# Tuning a minibinder against a bacterial HicB-like antitoxin

Target, a HicB-like antitoxin protein or one domain of it: MKTLNDYMAMSYRMEIVEDKDEGGFVVSYPDLPGCITCGETVESAVANALDAKKAWLEAALEDGVEIHEPDSLEDYSGQFKLRIPRSLHRSLAEHSQREGISMNQYCVYLLSRNDAVFSK

Starting binder, 93 residues: SALEQILRLVERELRLEKDPEGKKVLQKAIELTRKVIALGLKPGEEKIYDIPGPPPRTYRFKATEKAVTLNVVQRNADGSITIPLFIKFNVNN

Folding the sequences together gives this model.
């Protein structure tokens, strides 16, 4: 059972986005859902975000909300099995050979590019 | 004030929100924040609004001498509890 201090020691990343229309900066924590704040400067926005992180964790512990640990590469092997149509398999093999890279490397390129396109 | 900062932040987030359920949360948060501003919220007070679902959500505005928070708690069909929105501003900030 983890305590507030345990979670506060974990590295939850911040996302900082400038609001060019109204000015200022909005900060959110991707791994602490709903935890957002803002400030007129990056410095004030980050200070508000650190305070909000603690308060979010306190509320989650009180309310029995599941607290996810920061998205850690330690939880992901980097391997998974994907079943694909035979025609797609052939296409990937042909395209990767044309590019002079392994089929695995070619797939990583395609997935990385398209995952970024569909991300916020 | 801290409540006005909450309102401004939620209004800003609504402009950027693309998910229809996220929009519902933010729209209700705007409505309730304006209501709480009009009613007033003193240190030591809470104003709690239970909004029926699905999914049911509870909007809690809490004031201390140092801060005001809006905490939105959602009770999901699978029994889990999540926080779609949580905002805190210090009173003297």
């Amino acid at each position: 059972m983890k305590t507030l201090n345990d979670y506060m020691a974990m590295s939850y990343r911040m996302e900082i986005v400038e609001d060019k229309d109204e000015g200022g900066f909005v900060v959110s924590y991707p791994d602490l859902p709903g935890c957002i704040t803002c400030g007129e400067t990056v410095e004030s926005a980050v200070a508000n975000a650190l305070d909000a992180k603690k308060a979010w964790l306190e509320a989650a512990l009180e309310d029995g909300v599941e607290i996810h640990e920061p998205d850690s590469l330690e939880d992901y092997s980097g391997q998974f099995k994907l079943r694909i149509p035979r025609s797609l398999h052939r296409s990937l093999a042909e395209h990767s050979q044309r590019e002079g890279i392994s089929m695995n490397q070619y797939c990583v390129y395609l997935l990385s590019r398209n995952d970024a396109v569909f991300s916020k | 004030s801290a409540l006005e900062q909450i309102l401004r932040l939620v209004e800003r987030e609504l402009r950027l929100e693309k998910d229809p359920e996220g929009k519902k949360v933010l729209q209700k948060a705007i409505e309730l924040t304006r209501k709480v501003i009009a009613l007033g919220l003193k240190p030591g007070e809470e104003k709690i609004y239970d909004i029926p679902g699905p999914p049911p959500r509870t909007y809690r505005f809490k004031a201390t001498e140092k801060a005001v928070t809006l905490n939105v708690v959602q009770r999901n069909a699978d029994g889990s509890i999540t926080i779609p929105l949580f905002i805190k501003f210090n009173v003297n900030n």

The site joins a strand surface of the target, including V26 and G34 through C38, to a helical face carrying D51, A55, W56 and A60. The binder's fifth strand pairs with the target backbone at G34 and I36. Its first helix lies over the target's strands and reaches the acidic D19 and E22, while its fourth strand and the following loop meet target V65.

All structures and effects on binding here are computed, not measured. Each variant is made from the best design so far and compared with it.

## 1. Binder position 85

Does the variant with L to P at position 85 retain less affinity than the starting design? Yes, it is predicted to retain far less. L85, in the fifth strand, rests against target I36; with proline, the binder has no reliable placement. Proline lacks a backbone NH and restricts the chain's shape, which may disturb strand pairing, though losing leucine could itself be enough. L85 stays.

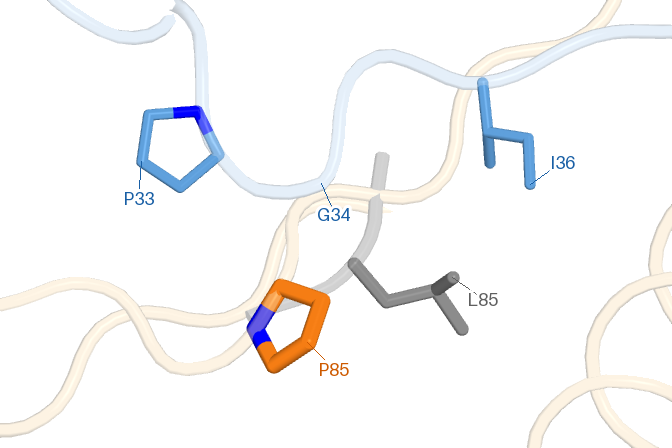
L to P at position 85, with the old side chain gray, the new one orange and target P33, G34 and I36 blue. Only one of the repeated predictions is pictured each time, with dashes for its possible hydrogen bonds; the discussion ignores those that don't recur across predictions.

## 2. Binder position 81

Does I to P at position 81 leave the target bound more firmly? Yes, more firmly, by prediction. Both side chains, in the fourth strand, lie against target V65, so the contacts do not explain the gain. Proline may favor a useful backbone shape near the adjoining loop. P81 is carried forward.

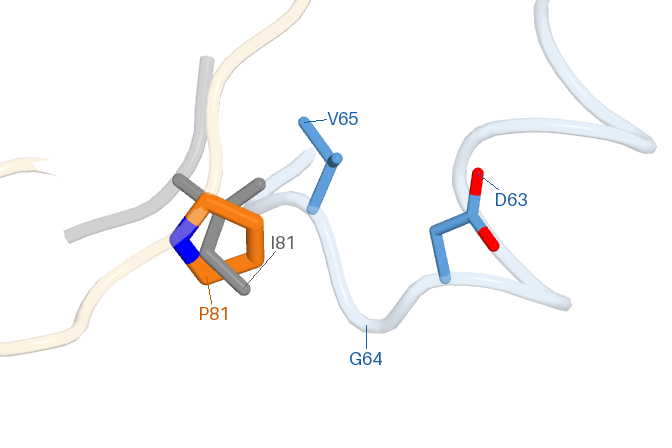
I to P at position 81, with target D63, G64 and V65.

## 3. Binder position 9

What happens to binding with L to S at position 9? It is expected to fall sharply. From the first helix, L9 covers target V26, I36 and T37, whereas serine only grazes I36 and C38. A small polar side chain probably leaves this largely nonpolar patch poorly covered. L9 stays.

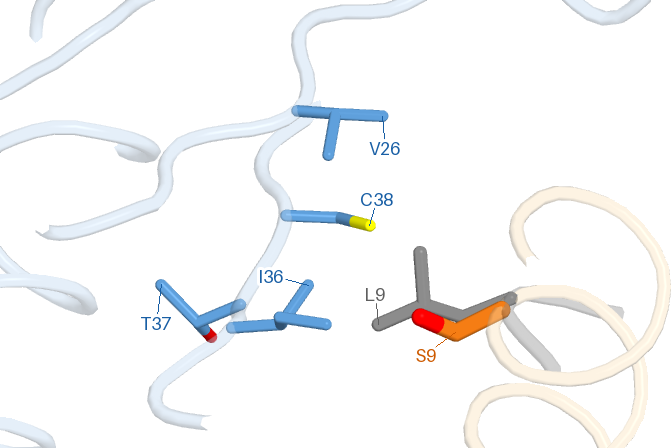
L to S at position 9, with target V26, I36, T37 and C38.

## 4. Binder position 86

Good or bad for binding: F to M at position 86? Very bad, the prediction says. F86, in the fifth strand, makes backbone hydrogen bonds with target G34 and I36 and leans on A55 and W56. Methionine keeps these contacts, and binder I83 adds one with target A59, so the contacts leave the loss unexplained. F86 stays.

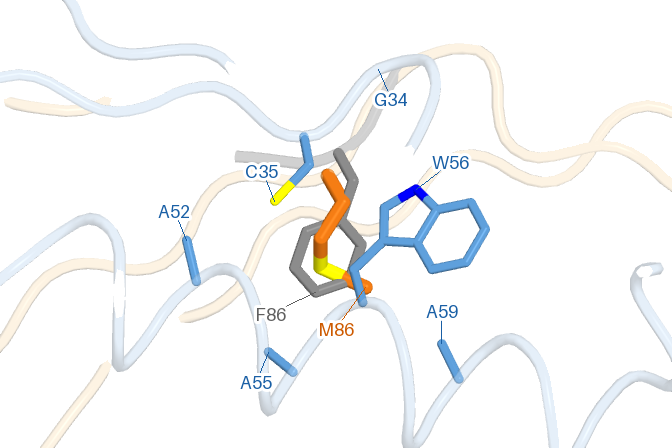
F to M at position 86, with target G34, A55, W56 and A59.

## 5. Binder position 86

Agree or disagree: F to I at position 86 makes a better binder? Disagree; modelled binding is far worse. Isoleucine touches target C35, A55 and W56 but loses the backbone hydrogen bond to I36. Binder K88 loses its salt bridge with target D51, although binder I83 and K88 gain contacts with target A59 and A55, respectively. The change is dropped.

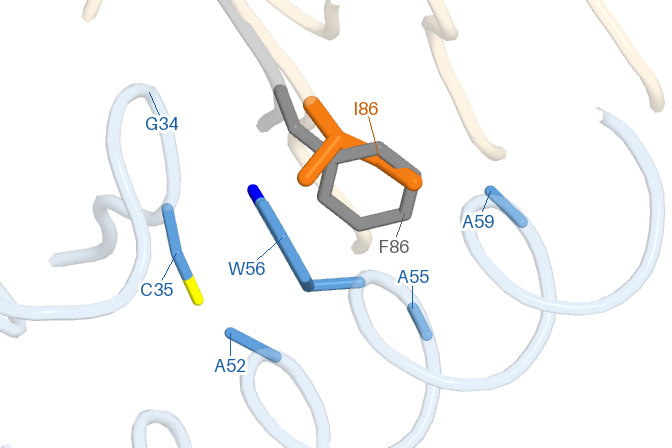
F to I at position 86, with target G34, C35, A55 and W56.

## 6. Binder position 86

Does the variant with F to V at position 86 retain less affinity? Yes, its predicted affinity is lower. Valine still meets target A55 and W56, but the backbone bond to I36 goes, as does binder K88's salt bridge. Binder L9 also leaves target V26, and new contacts with target A55, A59 and D63 apparently do not compensate. F86 stays.

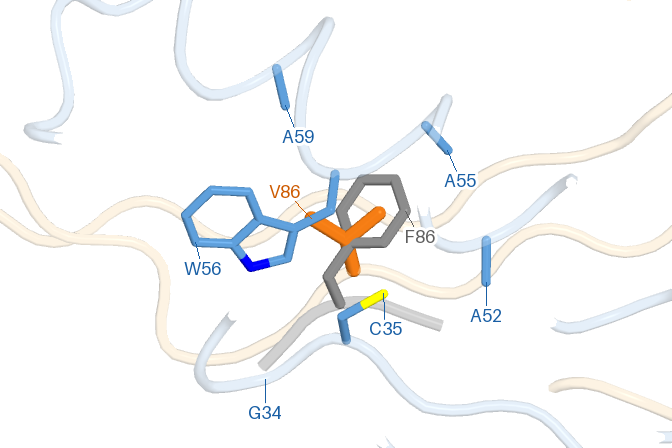
F to V at position 86, with target G34, A55, W56 and A59.

## 7. Binder position 86

Would you expect F to N at position 86 to leave the target bound more firmly? No, it is predicted to be held about as firmly. Asparagine keeps target G34 and W56 as partners but gives up A55 and the I36 backbone bond, and binder K88 loses its salt bridge. Those broken bonds alone therefore cannot explain the isoleucine and valine results. A new hydrogen bond from binder N71 to target D63 may compensate here. F86 is kept.

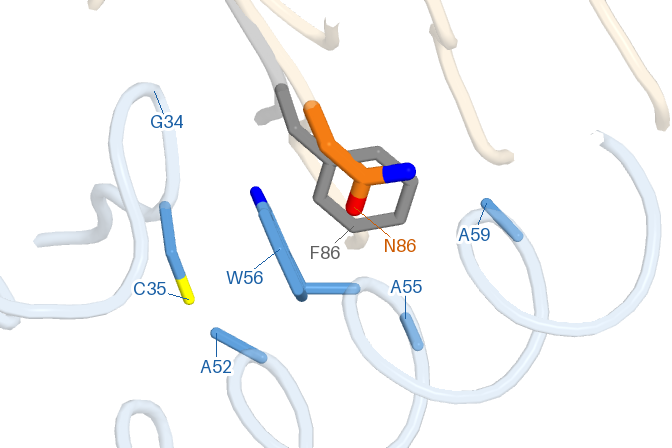
F to N at position 86, with target G34, A55 and W56.

## 8. Binder position 85

What happens to binding with L to A at position 85? It is predicted to drop steeply. In the best design so far, L85 only brushes target G34 and I36, yet alanine leaves the binder's placement uncertain. Since proline does the same, leucine may support the strand in a way its light contacts do not reveal. L85 stays.

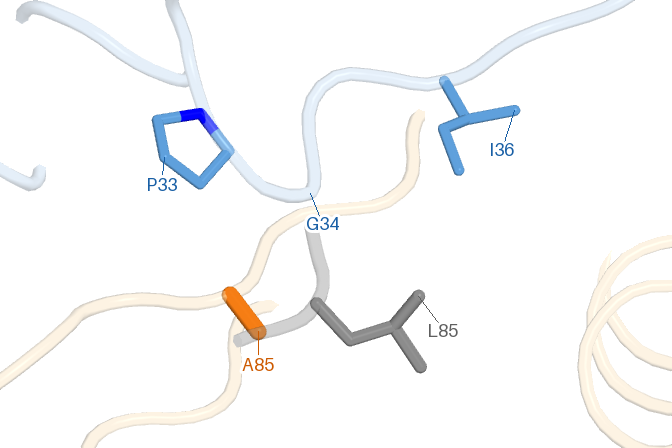
L to A at position 85, with target P33, G34 and I36.

## 9. Binder position 83

Good or bad for binding: I to T at position 83? Neither, as computed. The loop residue I83 nestles against target W56, A60 and V65; the smaller, more polar threonine only skims P33, G34, W56 and V65. Binder N71 gains a hydrogen bond to target D63, perhaps offsetting the looser packing. I83 is kept.

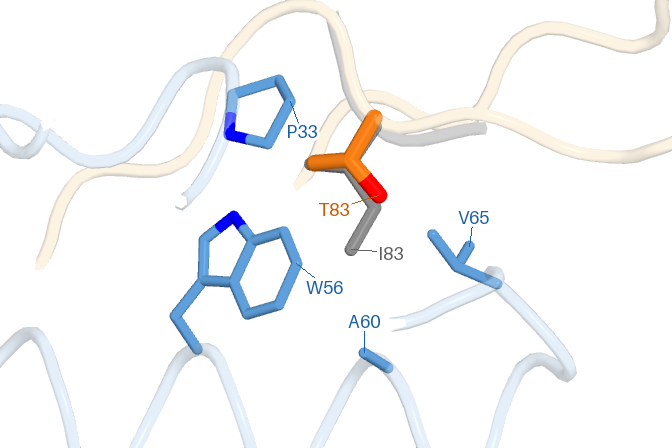
I to T at position 83, with target P33, W56, A60 and V65.

## 10. Binder position 87

Agree or disagree: I to F at position 87 makes a better binder? Disagree; predicted binding is about equal. The larger ring turns this strand residue's glancing contact with target I36 into real packing, and binder K88 gains a backbone bond to I36 and contact with target A52. However, the binder's first helix loses contact with target T37 and its salt bridges to D19 and E22. The effects may cancel, and I87 stays.

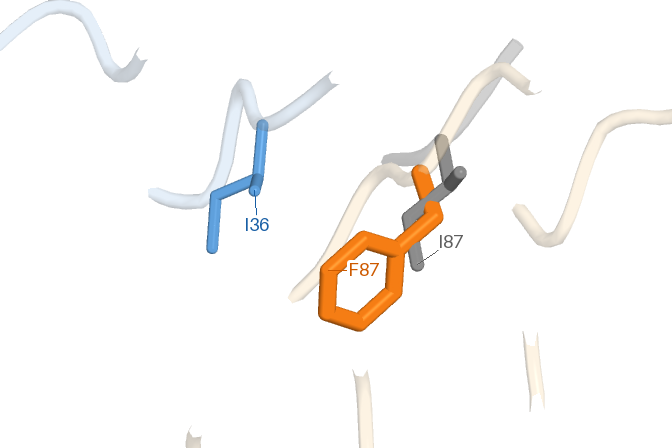
I to F at position 87, with target I36.

## 11. Binder position 75

Does the variant with R to A at position 75 retain less affinity? No, it is expected to retain about the same. Neither residue at this third-strand position holds a lasting contact with the target, which probably explains why removing the charge matters little. R75 is kept.

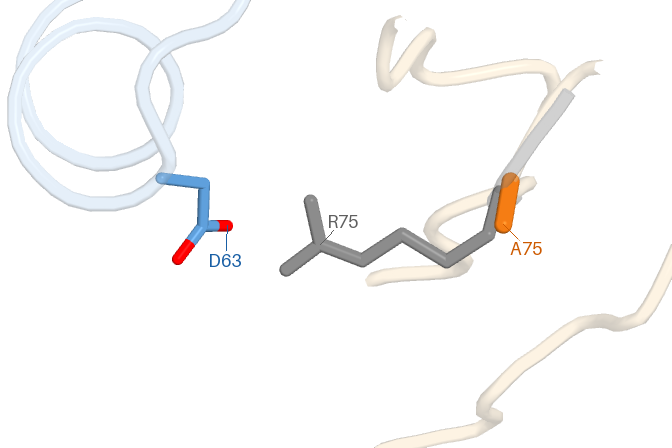
R to A at position 75, with target D63.

## 12. Binder position 12

Does R to V at position 12 leave the target bound more firmly? No, about as firmly in the model. R12, in the first helix, lies against target V26 and forms a salt bridge with D19. Valine makes no consistent contact, and binder R15 loses its salt bridge to target E22. These charge pairs seem to contribute little, perhaps because water competes for them. R12 stays.

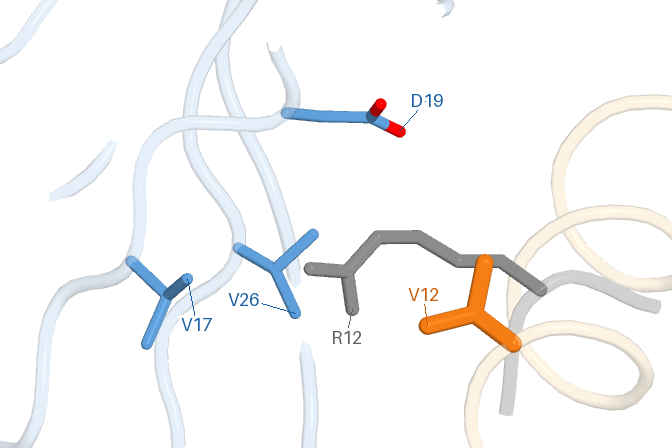
R to V at position 12, with target V17, D19 and V26.

## 13. Binder position 9

What happens to binding with L to N at position 9? It is predicted to weaken greatly. Leucine's packing against target V26, I36 and T37 gives way to a complex with no dependable arrangement. Asparagine is close to leucine in size, so together with serine it suggests that this patch needs a nonpolar partner. L9 stays.

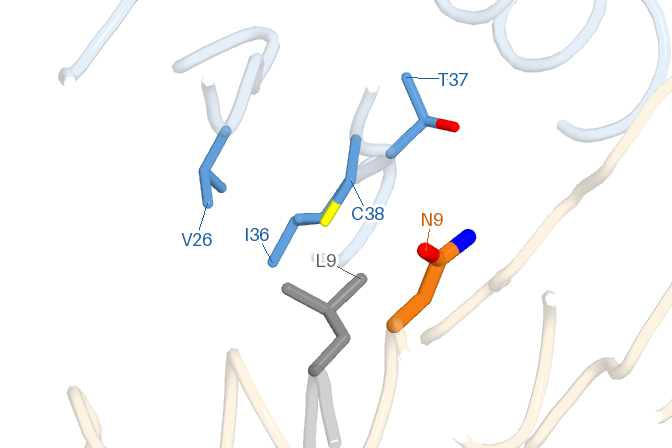
L to N at position 9, with target V26, I36, T37 and C38.

## 14. Binder position 90

Good or bad for binding: N to K at position 90? Neither, by prediction. N90, in the fifth strand, lightly touches target N48 and D51. Lysine settles against D51 but forms no salt bridge despite the opposite charges, which may be why it adds little. N90 is kept.

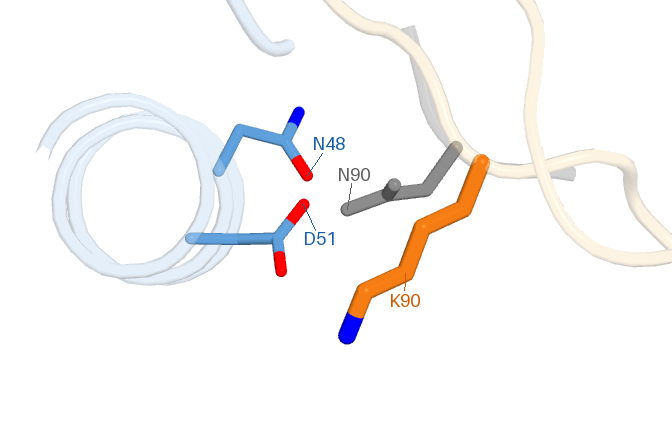
N to K at position 90, with target N48 and D51.

## 15. Binder position 89

Agree or disagree: F to V at position 89 makes a better binder? Agree, it is predicted to bind better. F89 presses against target C38, which valine hardly reaches. However, binder K88 gains a backbone hydrogen bond to target I36, and binder Q5 and R8 meet target C38 and E22, respectively. Binder L9 loses target T37, and the salt bridges to target D19 and E22 go. A smaller, strand-favoring residue may let its neighbors seat better. V89 is carried forward with P81.

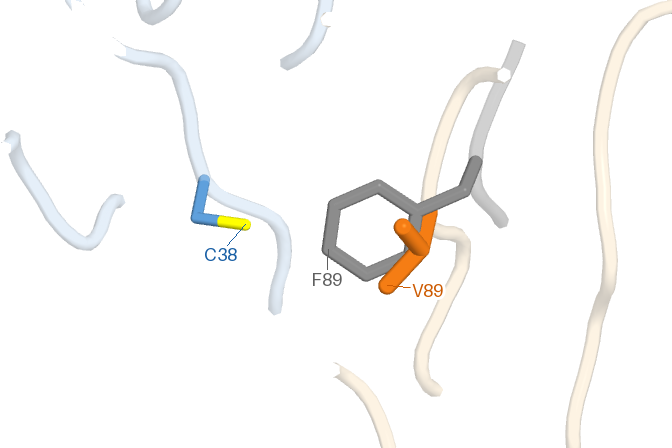
F to V at position 89, with target C38.

## 16. Binder position 88

Does the variant with K to W at position 88 retain less affinity? No, it is predicted to hold more. Tryptophan keeps lysine's backbone hydrogen bonds to target I36 and T37 and its packing against D51 and A52, trading the D51 salt bridge for contact with N48. The broad ring probably covers this helical face better.

Nearby, binder F86 reaches target C35, while binder N90 and N93 gain hydrogen bonds to target N48 and the C38 backbone, respectively. Binder Q5 loses its C38 contact. W88 is carried forward.

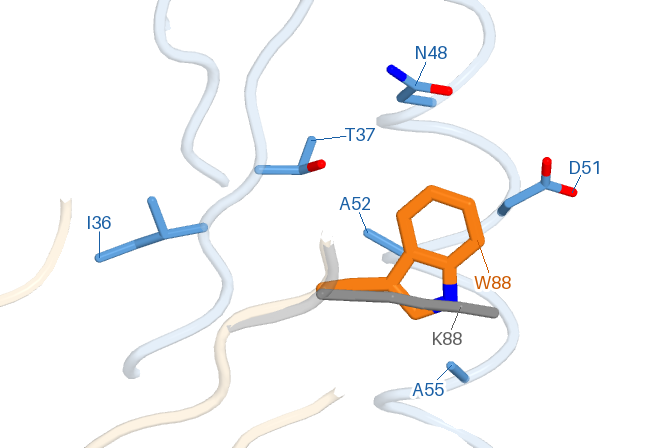
K to W at position 88, with target I36, T37, N48, D51 and A52.

## 17. Binder position 86

Would you expect F to E at position 86 to leave the target bound more firmly? No, far less firmly, as modelled. Phenylalanine's backbone bonds and its packing against target C35, A55 and W56 give way to faint contact with P33 and G34. The binder shifts, losing packing against target N48 and its hydrogen bond to C38. Burying a negative charge on this nonpolar surface is probably costly. F86 stays.

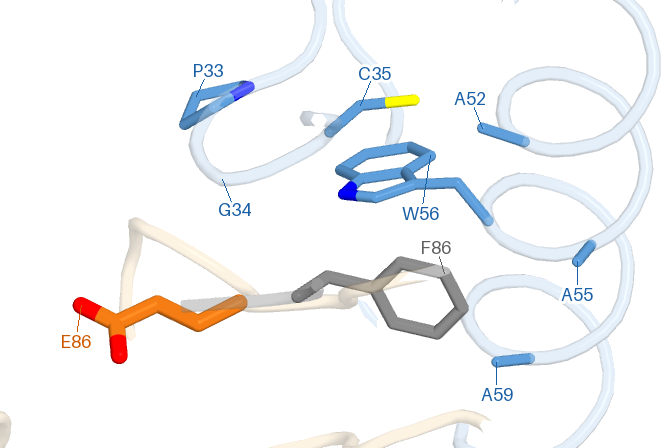
F to E at position 86, with target P33, G34, C35, A55 and W56.

## The best design and what the target wants

The best design combines I to P at position 81, K to W at position 88 and F to V at position 89. It is predicted to bind far better than the start, with a confidently modelled interface.

Final binder: SALEQILRLVERELRLEKDPEGKKVLQKAIELTRKVIALGLKPGEEKIYDIPGPPPRTYRFKATEKAVTLNVVQRNADGSPTIPLFIWVNVNN

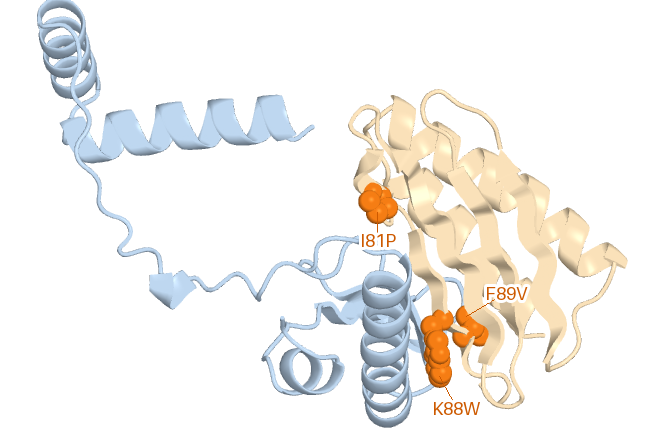
The final complex, with the target pale blue, the binder pale orange and side chains that differ from the start as orange spheres.

The predictions favor a binder strand that pairs with target G34 and I36 through positions 86 and 88, backed by a nonpolar leucine at 9 over target V26 and I36. They favor leucine at 85, a broad tryptophan at 88 against target N48, D51 and A52, a compact valine at 89, and proline at 81 beside target V65. Phenylalanine at 86 suits target A55 and W56, but asparagine does about as well, so no simple rule of size or polarity holds there.

Binder positions 12, 75, 83, 87 and 90 tolerate the changes tried, and the salt bridges to target D19 and E22 appear dispensable. The predictions argue against polar residues at 9, proline or alanine at 85, and methionine, isoleucine, valine or glutamate at 86.